User: The target is a RinA family phage transcriptional regulator from Lactobacillaceae.

Target sequence: MGVIKLKKALFDYIAEIISDYPQTNQYIKKREDELTNQFQEFRDENVGGGRAQYKNNTGVQDMAITLAIDKRLNTLKRHAKAVEQCLNECDPDTKAIIEELYIKQHPTLNVYGVAEKVHLSPTTVKKRRIRFFERLSNQLGL

Starting minibinder sequence: SVTLEDLRRRLEAPPEGTPEEVTRALIRLIRRVARDTGKSISQVLAQAFQIINESRKVSAWIFFALNEASRRLIAELRRNQ

Folding the sequences together gives this model.
């Protein structure tokens, strides 16, 4: 029985998406707060007149940058939601494995340490991890 | 001289350091690319974010640092206008 292995590049990419999940949620919240404050400030300036035309003259470059940032943010949101959904759908052992190996701020356990903690063999830990990675990859269309 | 191709390479293999050190290094990179190519700061930033959206090799935390660098650079441009 061969385990279908993800290519190293795809495995590393999926691992990065999972590892970034906590910081990505935190950053998205900060950015959404910044955009809300920016819209409020922009609206207040435009009520005053004069200055609104001045901002419009520089708006083309600002719009291009904002759209590019928003595109990347939407990708990160989609990744974070997929990670969250997969974590909520998996069994508690798989969730613990993924959290200990990738999500914990300072991971201290390797596969063997996690196996001992969740009372599974290291081989089973590796199989549960790959299954999780495959589910996440499929959900992201990778 | 530093080109737009060099910009991609450095975003995909960024300098080491604290988040603040990386942010400052990105600011210096953007300014140097603008100077060497004759493009505006805003044009170079737009290219940098386009690279980030096209490449799987640029990590999320580099995107966060570039976002902060962009915010500082644009704020500076608006003060000087």
């Amino acid at each position: 029985m061969g385990v279908i292995k993800l290519k190293k590049a795809l495995f590393d990419y999926i691992a990065e998406i999972i590892s970034d999940y906590p910081q990505t949620n935190q950053y998205i919240k900060k950015r959404e707060d910044e955009l809300t404050n920016q819209f409020q400030e922009f609206r207040d300036e435009n009520v005053g007149g004069g200055r609104a035309q001045y901002k419009n003259n520089t708006g083309v470059q600002d719009m291009a940058i904002t759209l590019a940032i928003d595109k990347r943010l939407n990708t990160l949101k989609r990744h974070a939601k997929a990670v969250e959904q997969c974590l909520n759908e998996c069994d508690p052992d798989t969730k613990a494995i993924i959290e200990e190996l990738y999500i914990k701020q300072h991971p201290t356990l390797n596969v063997y340490g996690v196996a001992e903690k969740v009372h599974l063999s290291p081989t089973t830990v590796k199989k549960r991890r790959i299954r999780f990675f495959e589910r996440l990859s499929n959900q992201l269309g990778l | 001289s530093v080109t737009l191709e060099d910009l991609r390479r450095r975003l995909e293999a960024p300098p080491e350091g604290t988040p603040e050190e990386v942010t400052r290094a990105l600011i210096r990179l953007i300014r140097r690319v603008a100077r060497d190519t004759g493009k505006s700061i805003s044009q170079v930033l737009a290219q940098a974010f386009q690279i980030i959206n096209e490449s799987r090799k640029v990590s999320a935390w580099i995107f966060f640092a570039l976002n902060e660098a962009s915010r500082r650079l644009i704020a500076e441009l608006r003060r000087n206008q």

All structures and outcomes here come from a model's predictions of the interface, and nothing is measured in a lab.

What does V2A do to the binder in the first trial?

Advisor: V2A comes out behind the starting design in the prediction. The binder's Val2 sits in a loop with no lasting contact with the target, and the model cannot place the alanine variant reliably, so the contacts do not explain the loss.

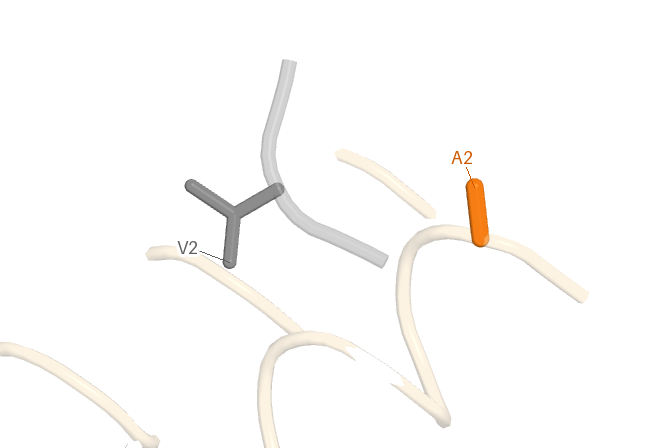
Close-up of V2A laid onto the earlier design's pose, with the old side chain gray and the new one orange; target residues, otherwise blue, are too distant to be drawn. Throughout, dashed lines are the polar contacts of just the one model drawn; only those that persist from model to model count as bonds in the text.

User: What about R56F?

Advisor: Predicted affinity falls. Arg56, in a binder loop, rests against the target's Tyr13, while the phenylalanine variant has no dependable placement. A flexible, positively charged side chain may suit that tyrosine better than another ring does.

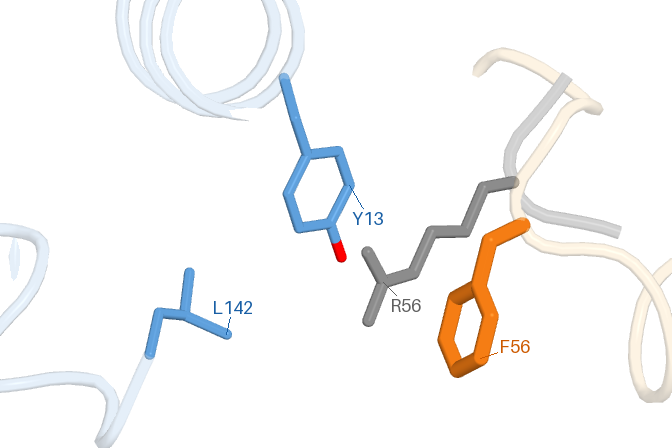
R56F, with the target's Tyr13 and Leu142.

User: How does S59N fare in the same loop?

Advisor: It is predicted to bind worse. The binder's Ser59 only grazes the target's Glu16 and Arg72, and with asparagine the modelled complex is uncertain. Such light contacts explain little, though a small residue may fit the turn into helix 4 more easily.

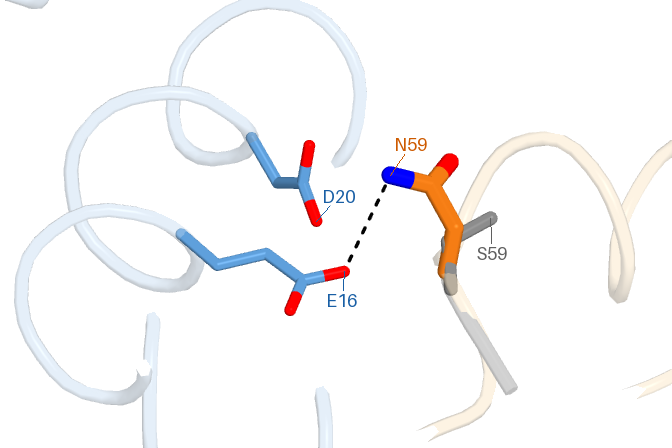
S59N, with the target's Glu16 and Asp20.

User: And I74T, in the binder's helix 4?

Advisor: That variant is less likely to bind, by the model. Ile74 just brushes the target's Asp62 and Ile65, and no reliable arrangement emerges with threonine. Being more polar and less suited to a helix, threonine could weaken either this edge of the interface or the binder's own fold.

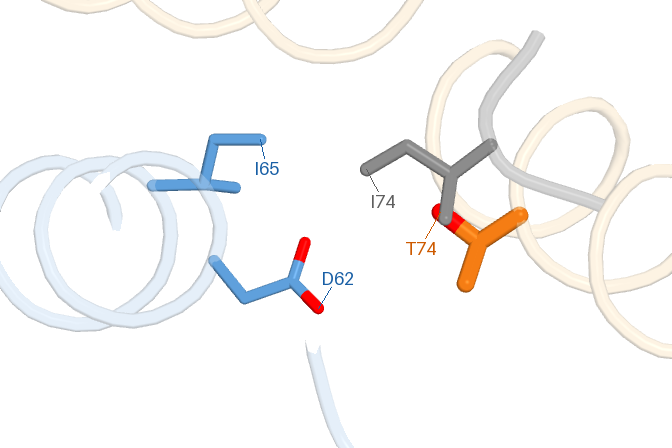
I74T, with the target's Asp62 and Ile65.

User: What happens with I52V?

Advisor: Predicted affinity rises over the starting design, making this variant the current lead. Isoleucine and valine both lie against the target's Arg72 from the binder's helix 3, so the contact survives the removal of one carbon. Elsewhere, the binder's Asn67 stops packing against the target's Tyr27. The smaller side chain may settle more comfortably beside the arginine, but the contacts show no clear cause.

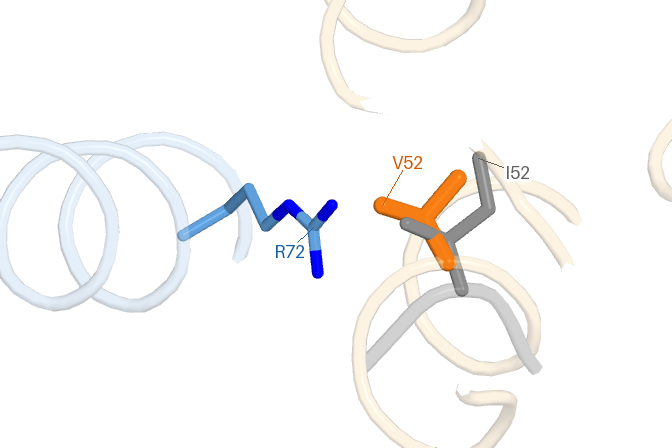
I52V, with the target's Arg72.

User: With Val52 carried forward, what does N53Q do?

Advisor: It comes out far behind the current lead in the prediction. Asn53, on the binder's helix 3, hydrogen bonds to the backbone of the target's Ala68 and leans on its Lys71. The glutamine variant cannot be placed with confidence. Glutamine offers the same amide one carbon farther out, which suggests that the backbone bond depends on reach.

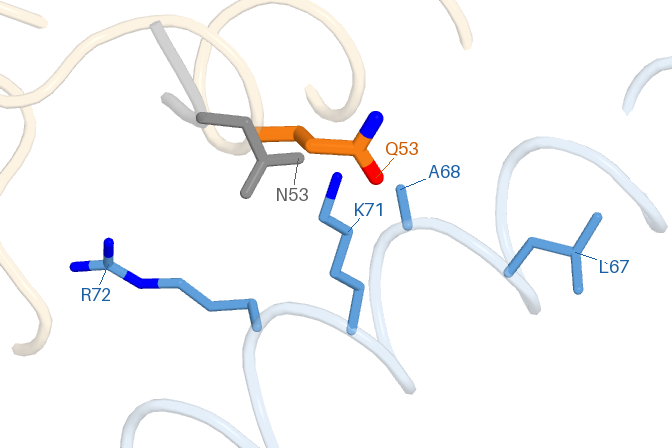
N53Q, with the target's Leu67, Ala68, Lys71 and Arg72.

User: How does V58H compare?

Advisor: It is predicted to bind much worse. The binder's loop residue Val58 hydrogen bonds through its backbone to the target's Arg72, and the histidine variant's position on the target is unresolved. Histidine has the same backbone atoms, so the harm is probably indirect, perhaps through a change in loop shape.

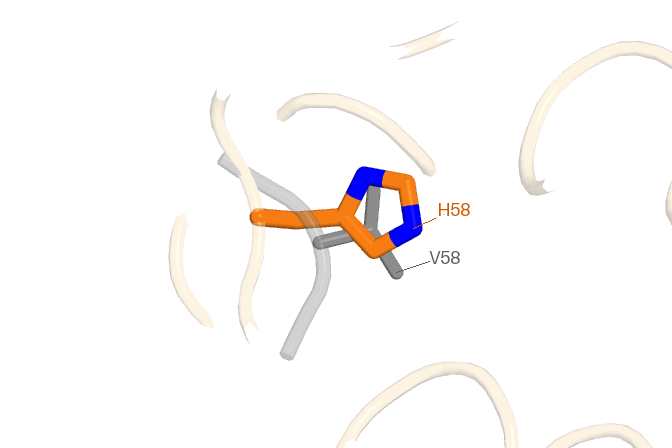
V58H, with no target residue near enough to be drawn.

User: What is the result for R56Y?

Advisor: Predicted affinity falls steeply. In the current lead, the binder's Arg56 still meets the target's Tyr13, but tyrosine leaves the model without a trustworthy complex. As with phenylalanine, a neutral ring seems a poor replacement for arginine, even with a hydroxyl added.

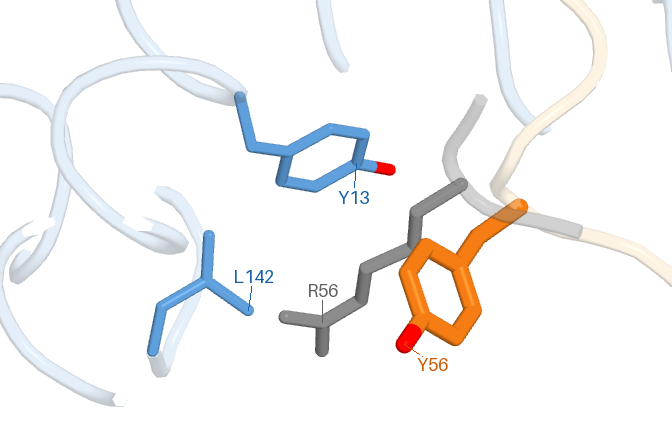
R56Y, with the target's Tyr13 and Leu142.

User: And for N53H?

Advisor: By the model, this variant is far less likely to bind. Its placement is too uncertain to say what replaces asparagine's bond to the target's Ala68 backbone or its contact with the target's Lys71. Histidine can form hydrogen bonds, but its bulkier ring probably presents them in a different geometry.

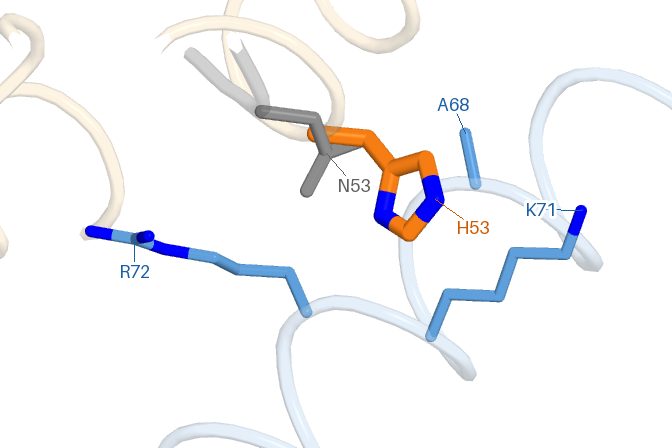
N53H, with the target's Ala68, Lys71 and Arg72.

User: What does R56P do?

Advisor: It lands far behind in the prediction, with no dependable bound arrangement. Proline removes the long, charged side chain that lies against the target's Tyr13 and also restricts the backbone of the binder's loop. Either change could contribute.

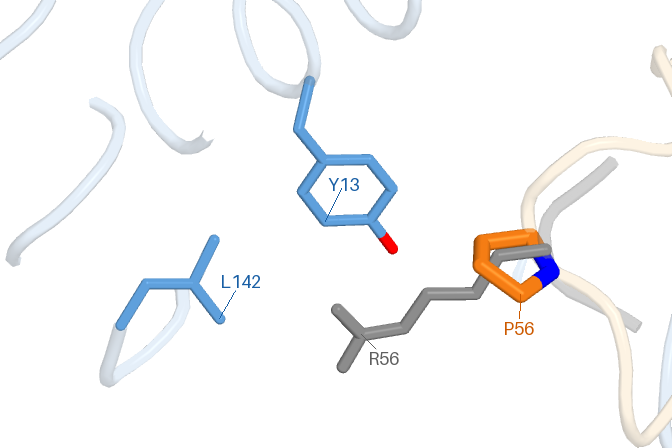
R56P, with the target's Tyr13 and Leu142.

User: How does the trial of N67V turn out?

Advisor: Predicted affinity rises sharply, and N67V joins I52V in the current lead. On the binder's helix 4, both asparagine and valine touch the target's Ile69. Valine gives that hydrophobic side chain a nonpolar partner, plausibly avoiding the cost of burying an amide. The binder's Glu68 also gains a salt bridge with the target's Arg31, while the binder's Arg78 loses its bridge to the target's Asp62, so the benefit may extend beyond the substituted site.

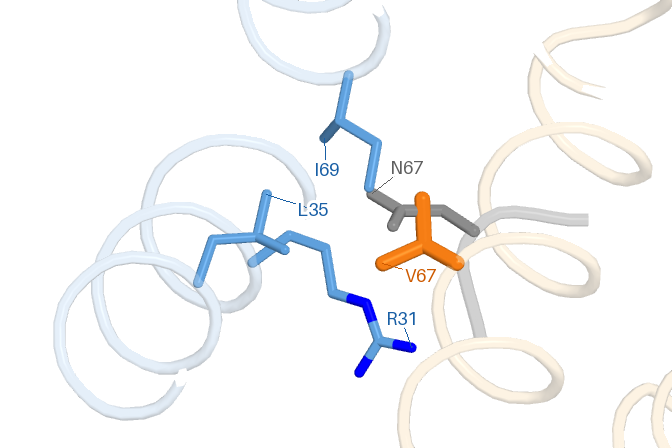
N67V, with the target's Arg31, Leu35 and Ile69.

User: What about S42R on that design?

Advisor: It is predicted to bind better, so Arg42 is carried forward with Val52 and Val67. Ser42, on the binder's helix 3, touches only the target's Gln61. Arginine keeps that contact, extends to the target's Thr58 and Asp62, and forms a salt bridge with the aspartate. Its reach and complementary charge likely account for the gain. The binder's Arg78 also returns to the target's Asp62 and gives up a bridge with the target's Glu41, while the binder's Gln43 loses contact with the target's Gln61.

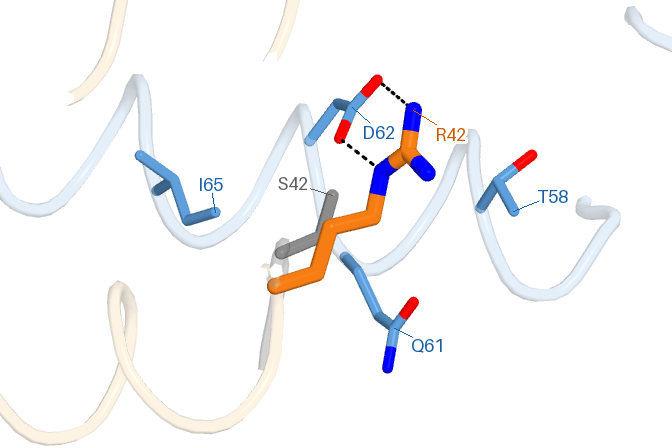
S42R, with the target's Thr58, Gln61, Asp62 and Ile65.

User: What is the effect of N53W?

Advisor: The variant comes out far behind in the prediction. In the current lead, the binder's Asn53 hydrogen bonds to the target backbone at Ala68 and Arg72. Tryptophan still rests on the target's Lys71 but loses those bonds, suggesting that bulk cannot make up for them.

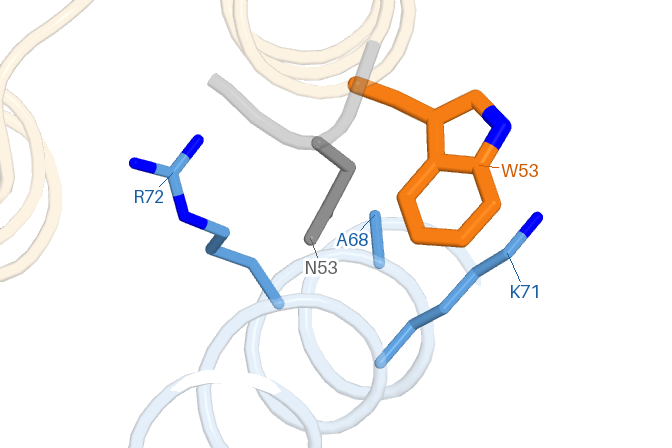
N53W, with the target's Ala68, Lys71 and Arg72.

User: And of F63Y?

Advisor: Predicted affinity is essentially unchanged, and the current lead keeps Phe63. This helix 4 residue nestles among the target's Ile69, Arg72, Leu73 and Leu76. Tyrosine adds a hydrogen bond to the backbone of that Ile69 but loses the Leu73 contact, so the polar gain and the packing loss may cancel.

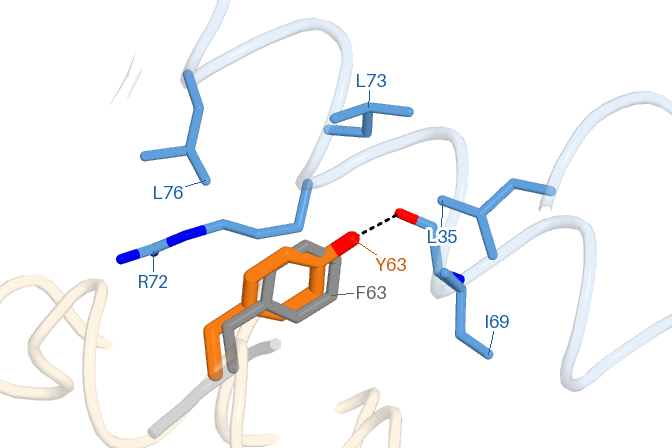
F63Y, with the target's Leu35, Ile69, Arg72, Leu73 and Leu76.

User: How does N53D fare?

Advisor: It is less likely to bind, by the model. Aspartate stays against the target's Lys71 and forms a salt bridge with it, but the bonds to the target's Ala68 and Arg72 backbone disappear. Although close to asparagine in size, aspartate has no amide hydrogens to donate to backbone carbonyls, and the new charge pair apparently does not repay that loss.

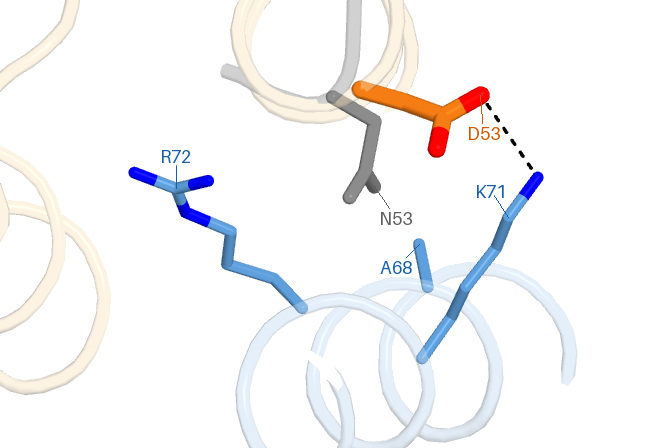
N53D, with the target's Ala68, Lys71 and Arg72.

User: What does R56P do now that the binder carries Val67 and Arg42?

Advisor: It is predicted to bind worse than the current lead. This time proline does lie against the target's Tyr13, as arginine does. Touching the tyrosine therefore seems insufficient, and arginine's charge, length or backbone freedom may matter as well.

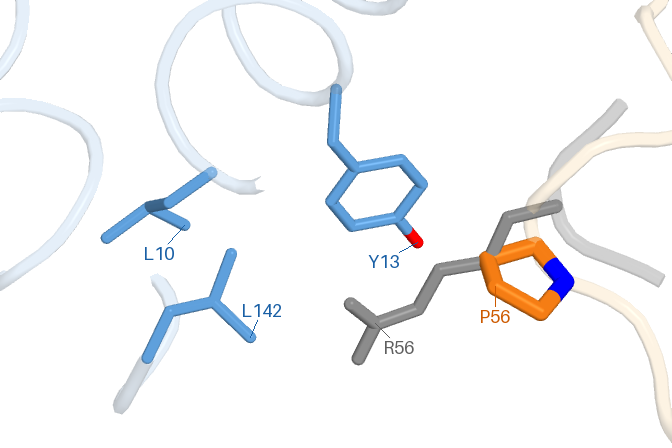
R56P, with the target's Leu10, Tyr13 and Leu142.

User: What happens with W61D?

Advisor: It comes out ahead in the prediction and is added to the current lead. Tryptophan and aspartate alike only skim the target's Gln23, so the contacts do not explain the gain. Position 61 lies near the start of the binder's helix 4, where a negative charge often stabilizes a helix, which is one possible reason.

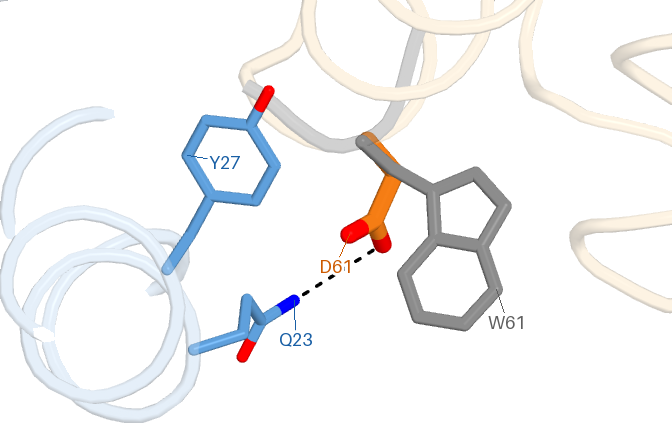
W61D, with the target's Gln23 and Tyr27.

User: And R56P with the binder's Asp61 in place?

Advisor: Predicted affinity falls a long way, so Arg56 stays. Proline here keeps no consistent contact with the target, whereas arginine meets its Tyr13. The binder's Ala60 also loses its backbone hydrogen bond to the target's Asp20, hinting that the disturbance spreads along the loop into helix 4.

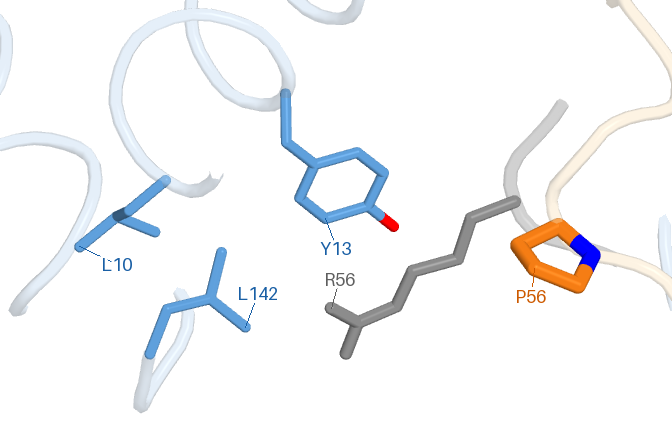
R56P, shown with the target's Leu10, Tyr13 and Leu142.

User: What does the substitution L45K do?

Advisor: It makes the design much less likely to bind, by the model. Leu45, on the binder's helix 3, sits against the target's Ile65. Lysine still reaches that residue but brings a charge to a hydrophobic contact, which may unsettle the wider interface. Consistent with that, the binder's Asn53 loses its bond to the target's Arg72 backbone, its Ala60 loses the bond to the target's Asp20, and its Phe64 leaves the target's Gln23.

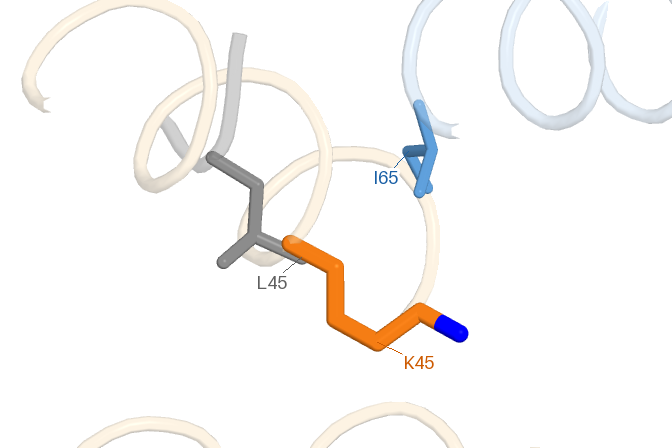
L45K, with the target's Ile65.

User: Which design ranks best overall?

Advisor: The one combining S42R, I52V, W61D and N67V. It is predicted to bind far better than the starting design, and its interface is modelled with confidence.

Final sequence: SVTLEDLRRRLEAPPEGTPEEVTRALIRLIRRVARDTGKSIRQVLAQAFQIVNESRKVSADIFFALVEASRRLIAELRRNQ

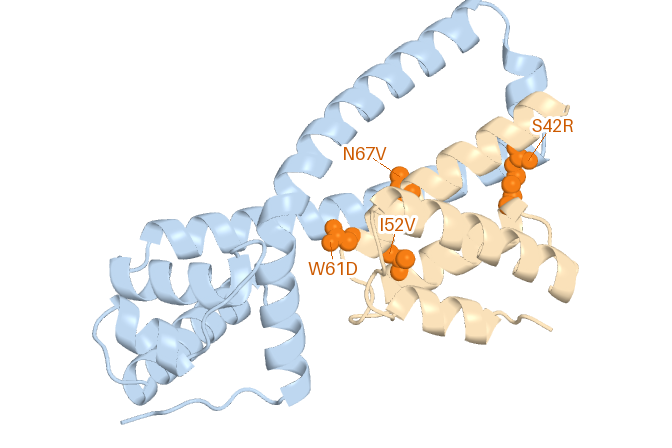
The whole final complex, with the target pale blue, the binder pale orange and the side chains that differ from the start as orange spheres.

User: What does this target want from a binder?

Advisor: The predictions favor a nonpolar face on the binder's helices 3 and 4. The binder's Leu45, Phe49, Phe63 and Val67 together cover the target's Ile65, Ile69, Leu73 and Leu76, while its Phe64 reaches the target's Gln23, Thr24, Tyr27 and Leu76. Valine is preferred to asparagine at binder position 67 and to isoleucine at 52, beside the target's Arg72. Tyrosine at binder position 63 is tolerated without benefit.

Around that face, they favor well-placed polar contacts. Binder position 53 calls for asparagine, a short hydrogen bond donor to the target backbone. Arginines at binder positions 42 and 78 pair with the target's Asp62, and one at 56 meets its Tyr13. The backbones of the binder's Val58 and Ala60 bond to the target's Arg72 and Asp20, respectively, so the loop's shape appears worth preserving. At binder position 61, aspartate is preferred to tryptophan despite little contact.

Within the binder, the predictions argue against lysine at 45, larger or acidic replacements at 53, aromatic residues or proline at 56, and histidine at 58. They also disfavor alanine at 2, asparagine at 59 and threonine at 74, for reasons the contacts leave unclear.